# Side-chain swaps in a minibinder against adenosylmethionine decarboxylase

The target is adenosylmethionine decarboxylase from Thermodesulfobacteriota.

Target sequence: MAVMAPVCQVEKLPTQEAHTAPSCYISTHLLIEMWHSPFHLLADAGKVELALEYAGGKDKGGEVVSYQFNPYGVSAKATFPESHIFIHTWPENGYAAIDVFASDEKEAYQVFERLKEAFQPQYVHALEMKRGQLVELEET

Starting minibinder: MVIVTLYPEGDKIMVEVRVYDDNDISDDGLEDYTIYEAEDYEEALEIARKIIREQFRRFLRKRR

A model of the two together, with the target as the first chain:
Amino acid sequence: MAVMAPVCQVEKLPTQEAHTAPSCYISTHLLIEMWHSPFHLLADAGKVELALEYAGGKDKGGEVVSYQFNPYGVSAKATFPESHIFIHTWPENGYAAIDVFASDEKEAYQVFERLKEAFQPQYVHALEMKRGQLVELEET
Amino acid sequence: MVIVTLYPEGDKIMVEVRVYDDNDISDDGLEDYTIYEAEDYEEALEIARKIIREQFRRFLRKRR
Repeated sequence: MAVMAPVCQVEKLPTQEAHTAPSCYISTHLLIEMWHSPFHLLADAGKVELALEYAGGKDKGGEVVSYQFNPYGVSAKATFPESHIFIHTWPENGYAAIDVFASDEKEAYQVFERLKEAFQPQYVHALEMKRGQLVELEET
Repeated sequence: MVIVTLYPEGDKIMVEVRVYDDNDISDDGLEDYTIYEAEDYEEALEIARKIIREQFRRFLRKRR
């Protein structure tokens, strides 16, 4: 059974039975490694910036800041209303280290998909952290 | 591709492992799905690290 459809609701739960309720999370963080991407997609800050704008979603009104390493390589981040992307590339190894944070799991994975499209890696792995579990959160 | 998700469940840390054929994360690409239980985050991270290393080794063998 594939579990990719998080039906998550934030409700006022009866407190003592929260441990049996489905967990709900405020945000998702993906720590992604992409290996064997073509050199030219990782080397230039302009191309990386365009990739981050694409990944974050057209019409999202994001802001992208980058730094171009000499002779090649990029450190960049893109900030959107409910997500961000942080990337560091090593074009000589075809490698990129990427952080994707989003307030919605579906958005985080959409960003992830677009990043794969943009950087064309041959191998990818990710560590996912679900963050902000809402079950039994009390103000005390 | 492999995605490892860590999340707490009761007094355990769950390690959800999804393995996809190539880099296709659609349901059609899902090759394997396993959940491990760990007593704490130290154990959970060890499981995750071991799985990620194994999947990378499999990728390298397939490419050659």

All structures and binding outcomes here are computed predictions, with none measured at the bench.

## Round 1: F59W

F59W, in the binder's helix, gives a large predicted gain. Phenylalanine lies against target Q122 and Y123, and tryptophan keeps both while also reaching H36, so its broader ring probably covers this patch better. Elsewhere, binder P8 meets target Y25, and binder N23 adds hydrogen bonds to the target backbone at Q122 and V124. This becomes the running best.

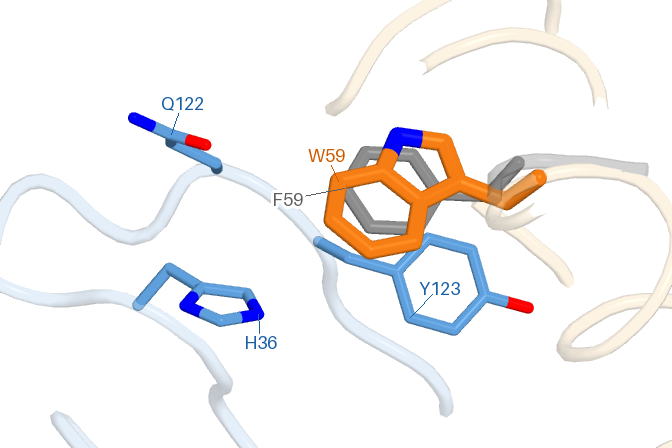
F59W with target H36, Q122 and Y123, showing the old side chain in gray, the new one in orange and target residues in blue. The close-ups each come from a single predicted structure, whose polar contacts are dashed; only those that persist from model to model count as bonds in the text.

## Round 2: F56H

F56H scores below the running best and is dropped. At this helix position, both rings contact target W35 and Y123, and H56 makes a backbone hydrogen bond to Y123. The smaller, more polar histidine is probably a poorer partner for these aromatics. Binder N23 also loses its hydrogen bond to target V124.

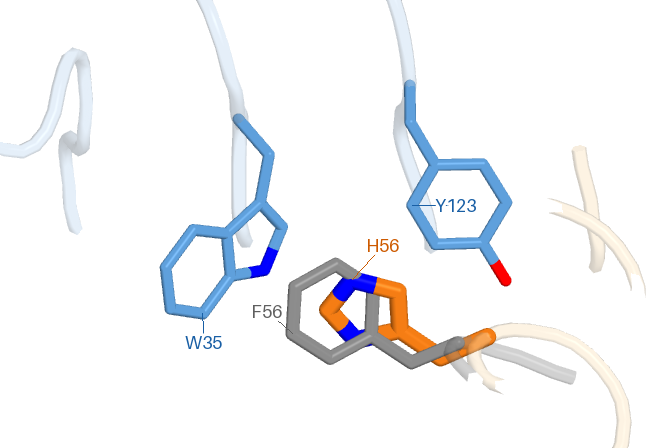
F56H beside target W35 and Y123.

## Round 3: V2A

V2A leaves predicted affinity about level, so valine stays. In the binder's first strand, alanine gives up valine's contact with target H125 but retains the backbone hydrogen bond to A126, despite a shift in pose. Backbone pairing may matter more here than the side-chain contact.

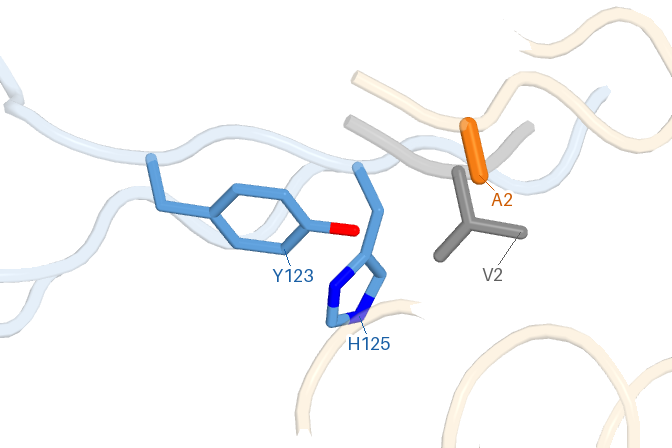
V2A near target Y123 and H125.

## Round 4: Q55E

Predicted affinity falls sharply with Q55E, which is rejected. Both side chains only graze target Y123 from the helix, so the local contacts don't explain it. The added negative charge may unsettle the docking: the binder moves, and its V2, L6 and N23 lose contacts with target H125, M129 and Q122, respectively.

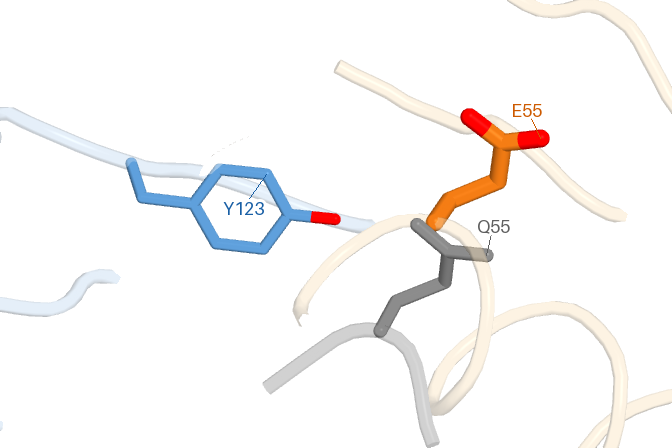
Q55E next to target Y123.

## Round 5: L6R, I25L and F56Y

Together, L6R, I25L and F56Y come out far behind in the prediction and are discarded. Beforehand, binder L6 rests against target L127 and M129 while pairing with the backbone of E128 and K130. Binder I25 meets target Y109, and binder F56 meets target W35 and Y123. The variant cannot be placed reliably. Putting charged arginine on a hydrophobic patch is a plausible cause, but no swap is tested alone.

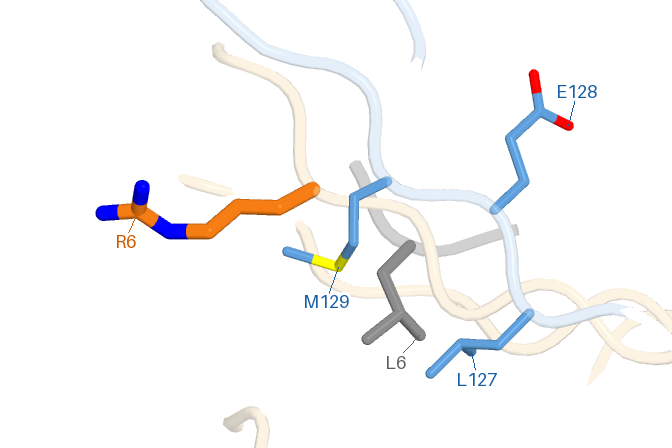
L6R laid onto the earlier design's pose, with target L127, E128 and M129.

## Round 6: Y33P

Y33P brings a large predicted loss, and tyrosine stays. Neither residue has a lasting contact with the target, yet the pose changes. Position 33 lies in the binder's third strand, where proline's restricted backbone and missing amide hydrogen could disrupt the sheet that supports the binding face.

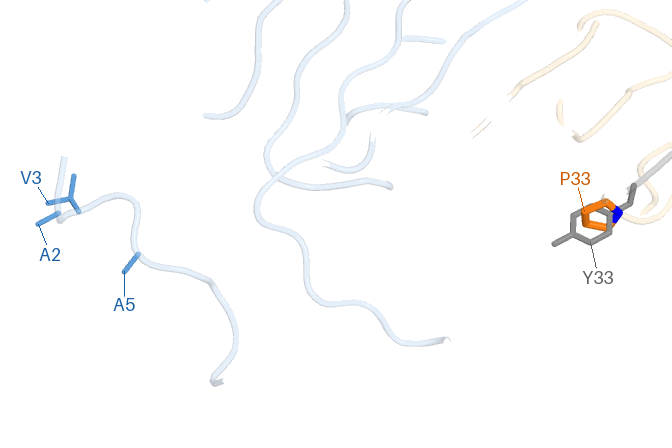
Y33P with target A2, V3 and A5.

## Round 7: V2I, V4I and Q55Y

The combination of V2I, V4I and Q55Y scores far below the running best and is set aside. The binder's two valines pair with the target backbone and touch target H125 and L127, while binder Q55 skims target Y123. No dependable pose emerges for the variant. Extra bulk may crowd the paired strands, though the helix swap could also be responsible.

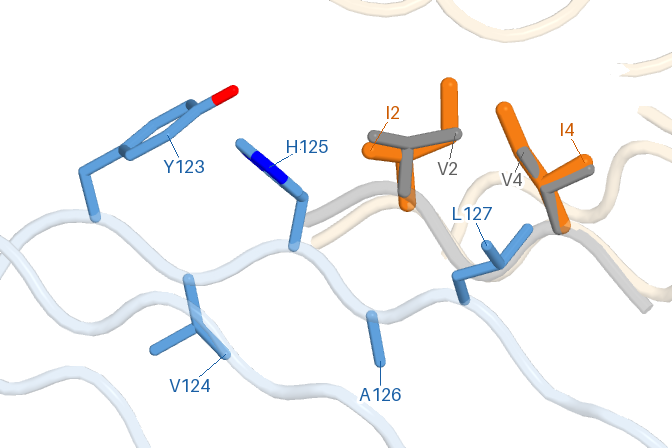
V4I and V2I along target Y123 to L127.

## Round 8: N23L, I52F and R63N

N23L, I52F and R63N together are expected to enhance affinity, and all three carry forward. In the binder's loop, L23 gives up asparagine's hydrogen bonds to the target backbone and nestles against target P121 and V124, keeping its own backbone bond to K116. On the helix, I52 reaches only target H125, whereas F52 spans H125, A126 and L127. N63 loses arginine's faint contact with target Q122.

The pose adjusts, and binder I25 picks up target F112. Wider nonpolar coverage probably helps, but the credit is not separable.

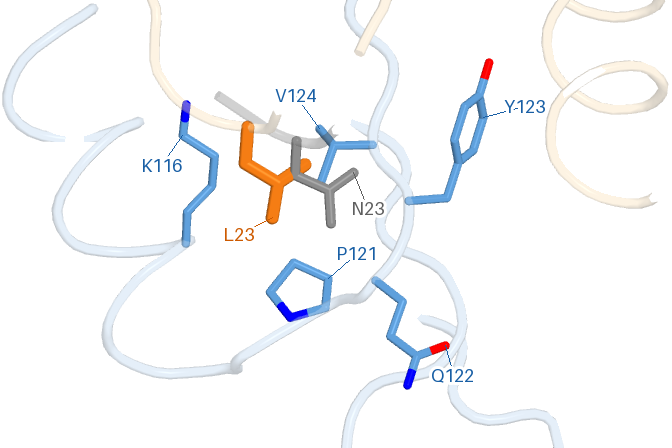
N23L among target K116 and P121 to V124.

## Round 9: M1W, L30F and F56L

With M1W, L30F and F56L, predicted affinity falls steeply, and none is kept. Binder W1 retains target V124 but trades F112 for K116, while loop residue F30 newly brushes target T15. Binder L56 holds target Y123 but loses W35. The binder also shifts, and its L23 leaves target P121 and V124. Losing these nonpolar contacts may account for the drop.

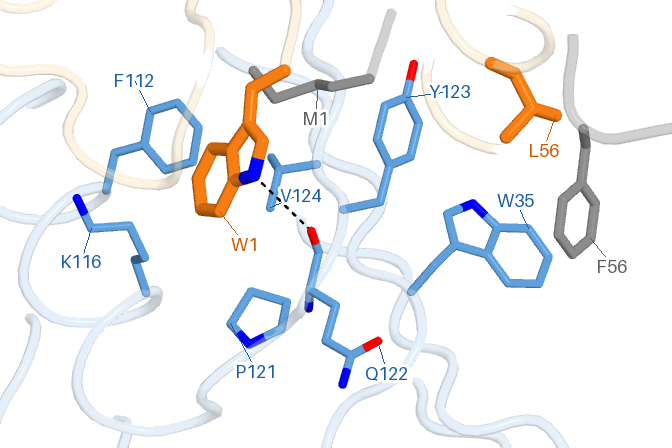
M1W and F56L with target W35, F112, K116, Y123 and V124.

## Round 10: L60T

L60T makes no clear difference to the prediction and is not adopted. Neither side chain engages the target consistently from this helix position, which may be why a smaller, more polar residue is tolerated.

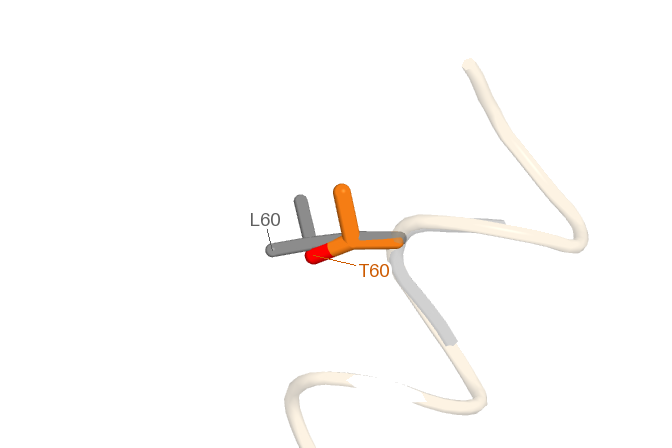
L60T with the old binder laid onto the new pose and no target residue close enough to draw.

## Round 11: D24E and G29T

The loop swaps D24E and G29T come out ahead in the prediction and join the running best. Binder D24 sits near target E113, an unfavorable pairing of negative charges. E24 is also negative, but in the shifted pose that close approach is gone. Position 29 has no persistent target contact before or after. Less repulsion or a stiffer loop without glycine could explain the gain, and this round cannot distinguish them.

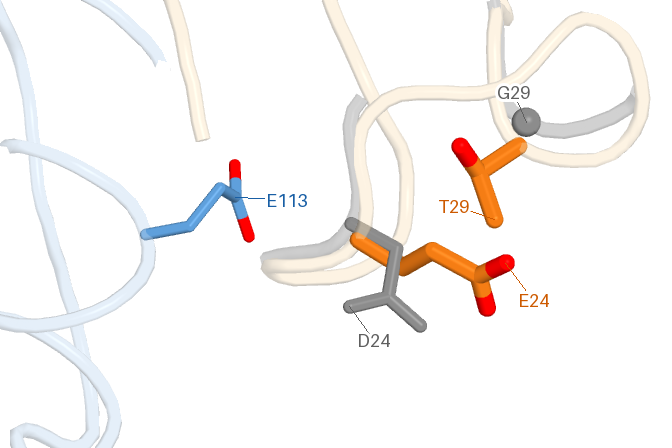
D24E and G29T with target E113.

## Round 12: V4W

V4W is expected to reduce affinity greatly, so valine remains. Binder V4 sits within the paired strand, bonded to the backbone of target A126 and E128, with its side chain against L127. With tryptophan, the binder's placement becomes uncertain. The big ring probably cannot fit while the strands stay close enough to pair.

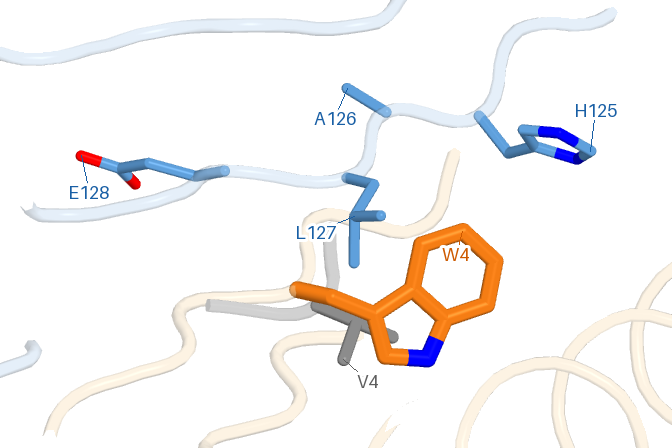
V4W laid onto the earlier design's pose, beside target H125 to E128.

## Round 13: M1I and V4N

M1I with V4N produces a large predicted loss and is rejected. Binder I1 touches target K116 in place of F112 and V124. Binder N4 keeps valine's backbone bonds but loses target L127. As the pose moves, binder V2 leaves target H125 and binder L23 leaves target P121. This suggests that strand pairing needs hydrophobic support, though either swap could dominate.

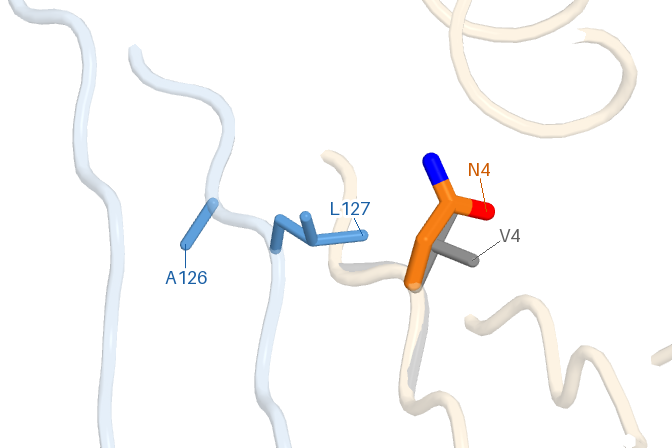
V4N opposite target A126 and L127.

## Round 14: Y20L and L30Y

Y20L plus L30Y scores below the running best, which stands. Neither original residue holds a target contact. Now binder L20 grazes target T15, binder Y30 lies along target K12, L13 and P14, and binder T29 and E31 form backbone bonds to that segment. Meanwhile, binder V2 and L23 lose target H125 and P121, respectively. The new contacts near the target's N-terminus may be worth less than the original fit.

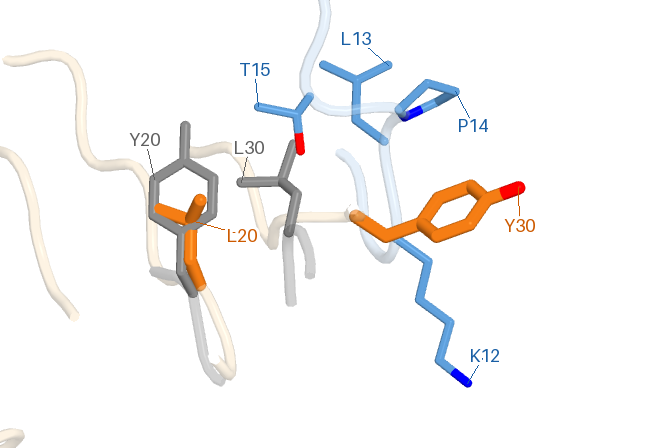
L30Y and Y20L with target K12 to T15, the old binder laid onto the new pose.

## Round 15: M1W, Y7M and F52M

M1W, Y7M and F52M come out far behind in the prediction and are dropped. Binder W1 and M52 keep their predecessors' partners, but M7 only skims target Y25 and K130, where tyrosine sits snugly. In the altered pose, binder P8 gains a backbone hydrogen bond to target Q133, and binder L23 loses target P121. Flexible methionines may be poor substitutes for flat rings, although M1W could contribute too.

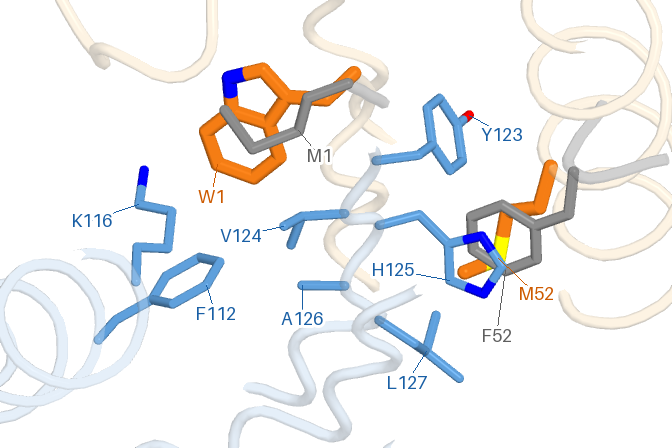
F52M and M1W with target F112, K116 and Y123 to L127.

## Round 16: Y20M and W59K

Predicted affinity falls a long way with Y20M and W59K, so neither is retained. Position 20, in the second strand, has no regular target partner either way. Binder K59 keeps target Y123 but loses H36 and Q122, while binder V2 and P8 lose target H125 and Y25, respectively. Given round 1, removing tryptophan's broad ring is the likelier cause.

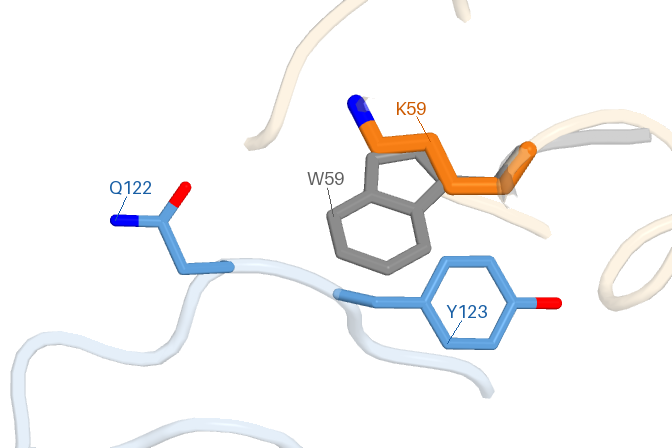
W59K with target Q122 and Y123, the old binder laid onto the new pose.

## Round 17: E31H, L45A and F52L

E31H, L45A and F52L give a predicted loss, leaving the running best unchanged. Position 31 makes no stable target contact in either form. On the helix, A45 loses leucine's light touch on target L127, and L52 keeps target H125 but no longer covers A126 or L127. Binder Y41 also loses target M129, though binder I3 gains target A126. The smaller helix side chains probably leave the target strand less well covered.

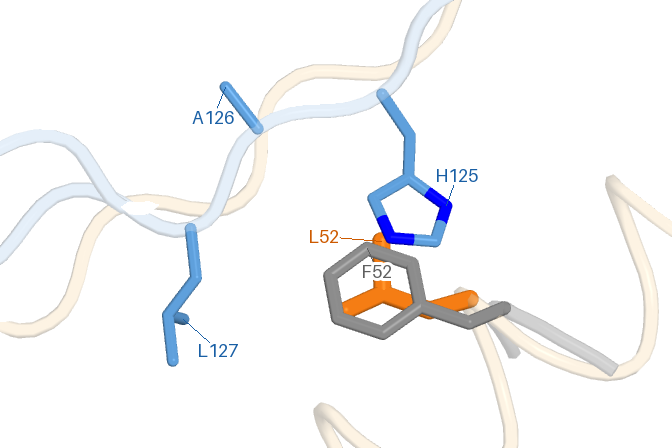
F52L beside target H125, A126 and L127.

## Round 18: V2R and I25Y

V2R with I25Y scores far below the running best and is discarded. Binder R2 adds a backbone bond to target V124 but loses the H125 contact. The new tyrosine meets target Y109 as isoleucine does, and binder I3 joins it. Binder L6 loses its backbone bond to target K130, and binder L23 leaves target P121. Since alanine gives up H125 at little cost in round 3, added bulk or charge seems a better explanation than that lost contact.

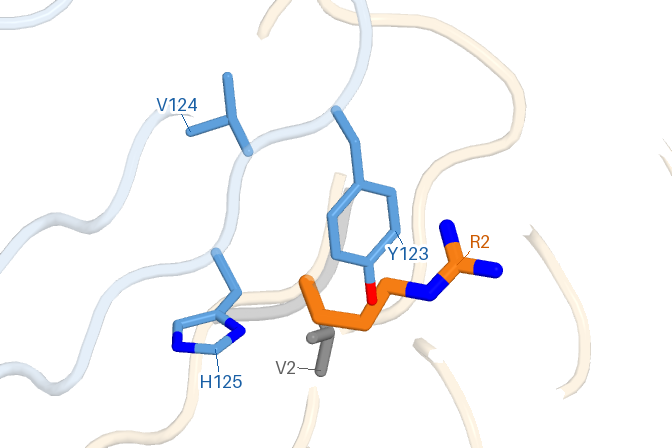
V2R with target Y123, V124 and H125, the old binder laid onto the new pose.

## The final design

The overall best comes from round 11 and carries N23L, D24E, G29T, I52F, F59W and R63N. Its predicted affinity is far above the starting design's, and its interface is modelled with confidence.

Final sequence: MVIVTLYPEGDKIMVEVRVYDDLEISDDTLEDYTIYEAEDYEEALEIARKIFREQFRRWLRKNR

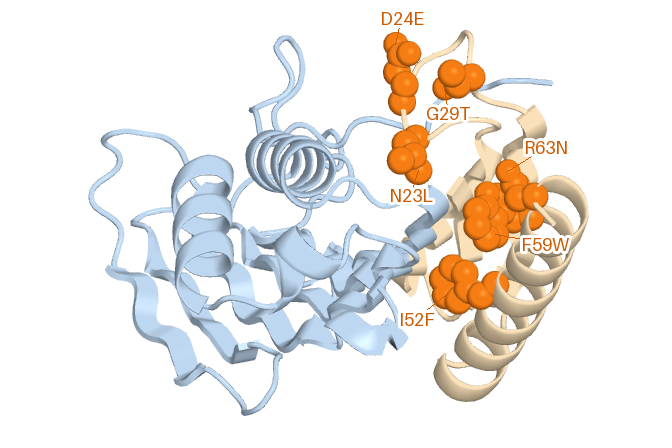
The final complex, with the target in pale blue, the binder in pale orange and side chains that differ from the start as orange spheres.

## What this target wants from a binder

The predictions favor a binder strand that pairs with the backbone of target A126, E128 and K130. Along it, they favor small side chains at binder position 2, compact valine at 4 against target L127, and leucine at 6 against target L127 and M129. At the strand's ends, binder M1 covers target F112 and V124, and binder Y7 and P8 meet target Y25. Binder T5 and R18 add polar contacts to target E128, though neither is varied.

On the helix, the predictions favor aromatics: F52 over target H125 to L127, F56 against target W35 and Y123, and W59 across target H36, Q122 and Y123. Only W59's gain is isolated by a single swap. In the loop, combined swaps point toward a hydrophobic residue at 23 and keeping negative charge clear of target E113.

The predictions disfavor a bulky ring at binder position 4, proline at 33, glutamate at 55 and histidine at 56. With less certainty, they also argue against polar or charged replacements at 2, 4 and 6, and against removing the rings at 7, 52 and 59.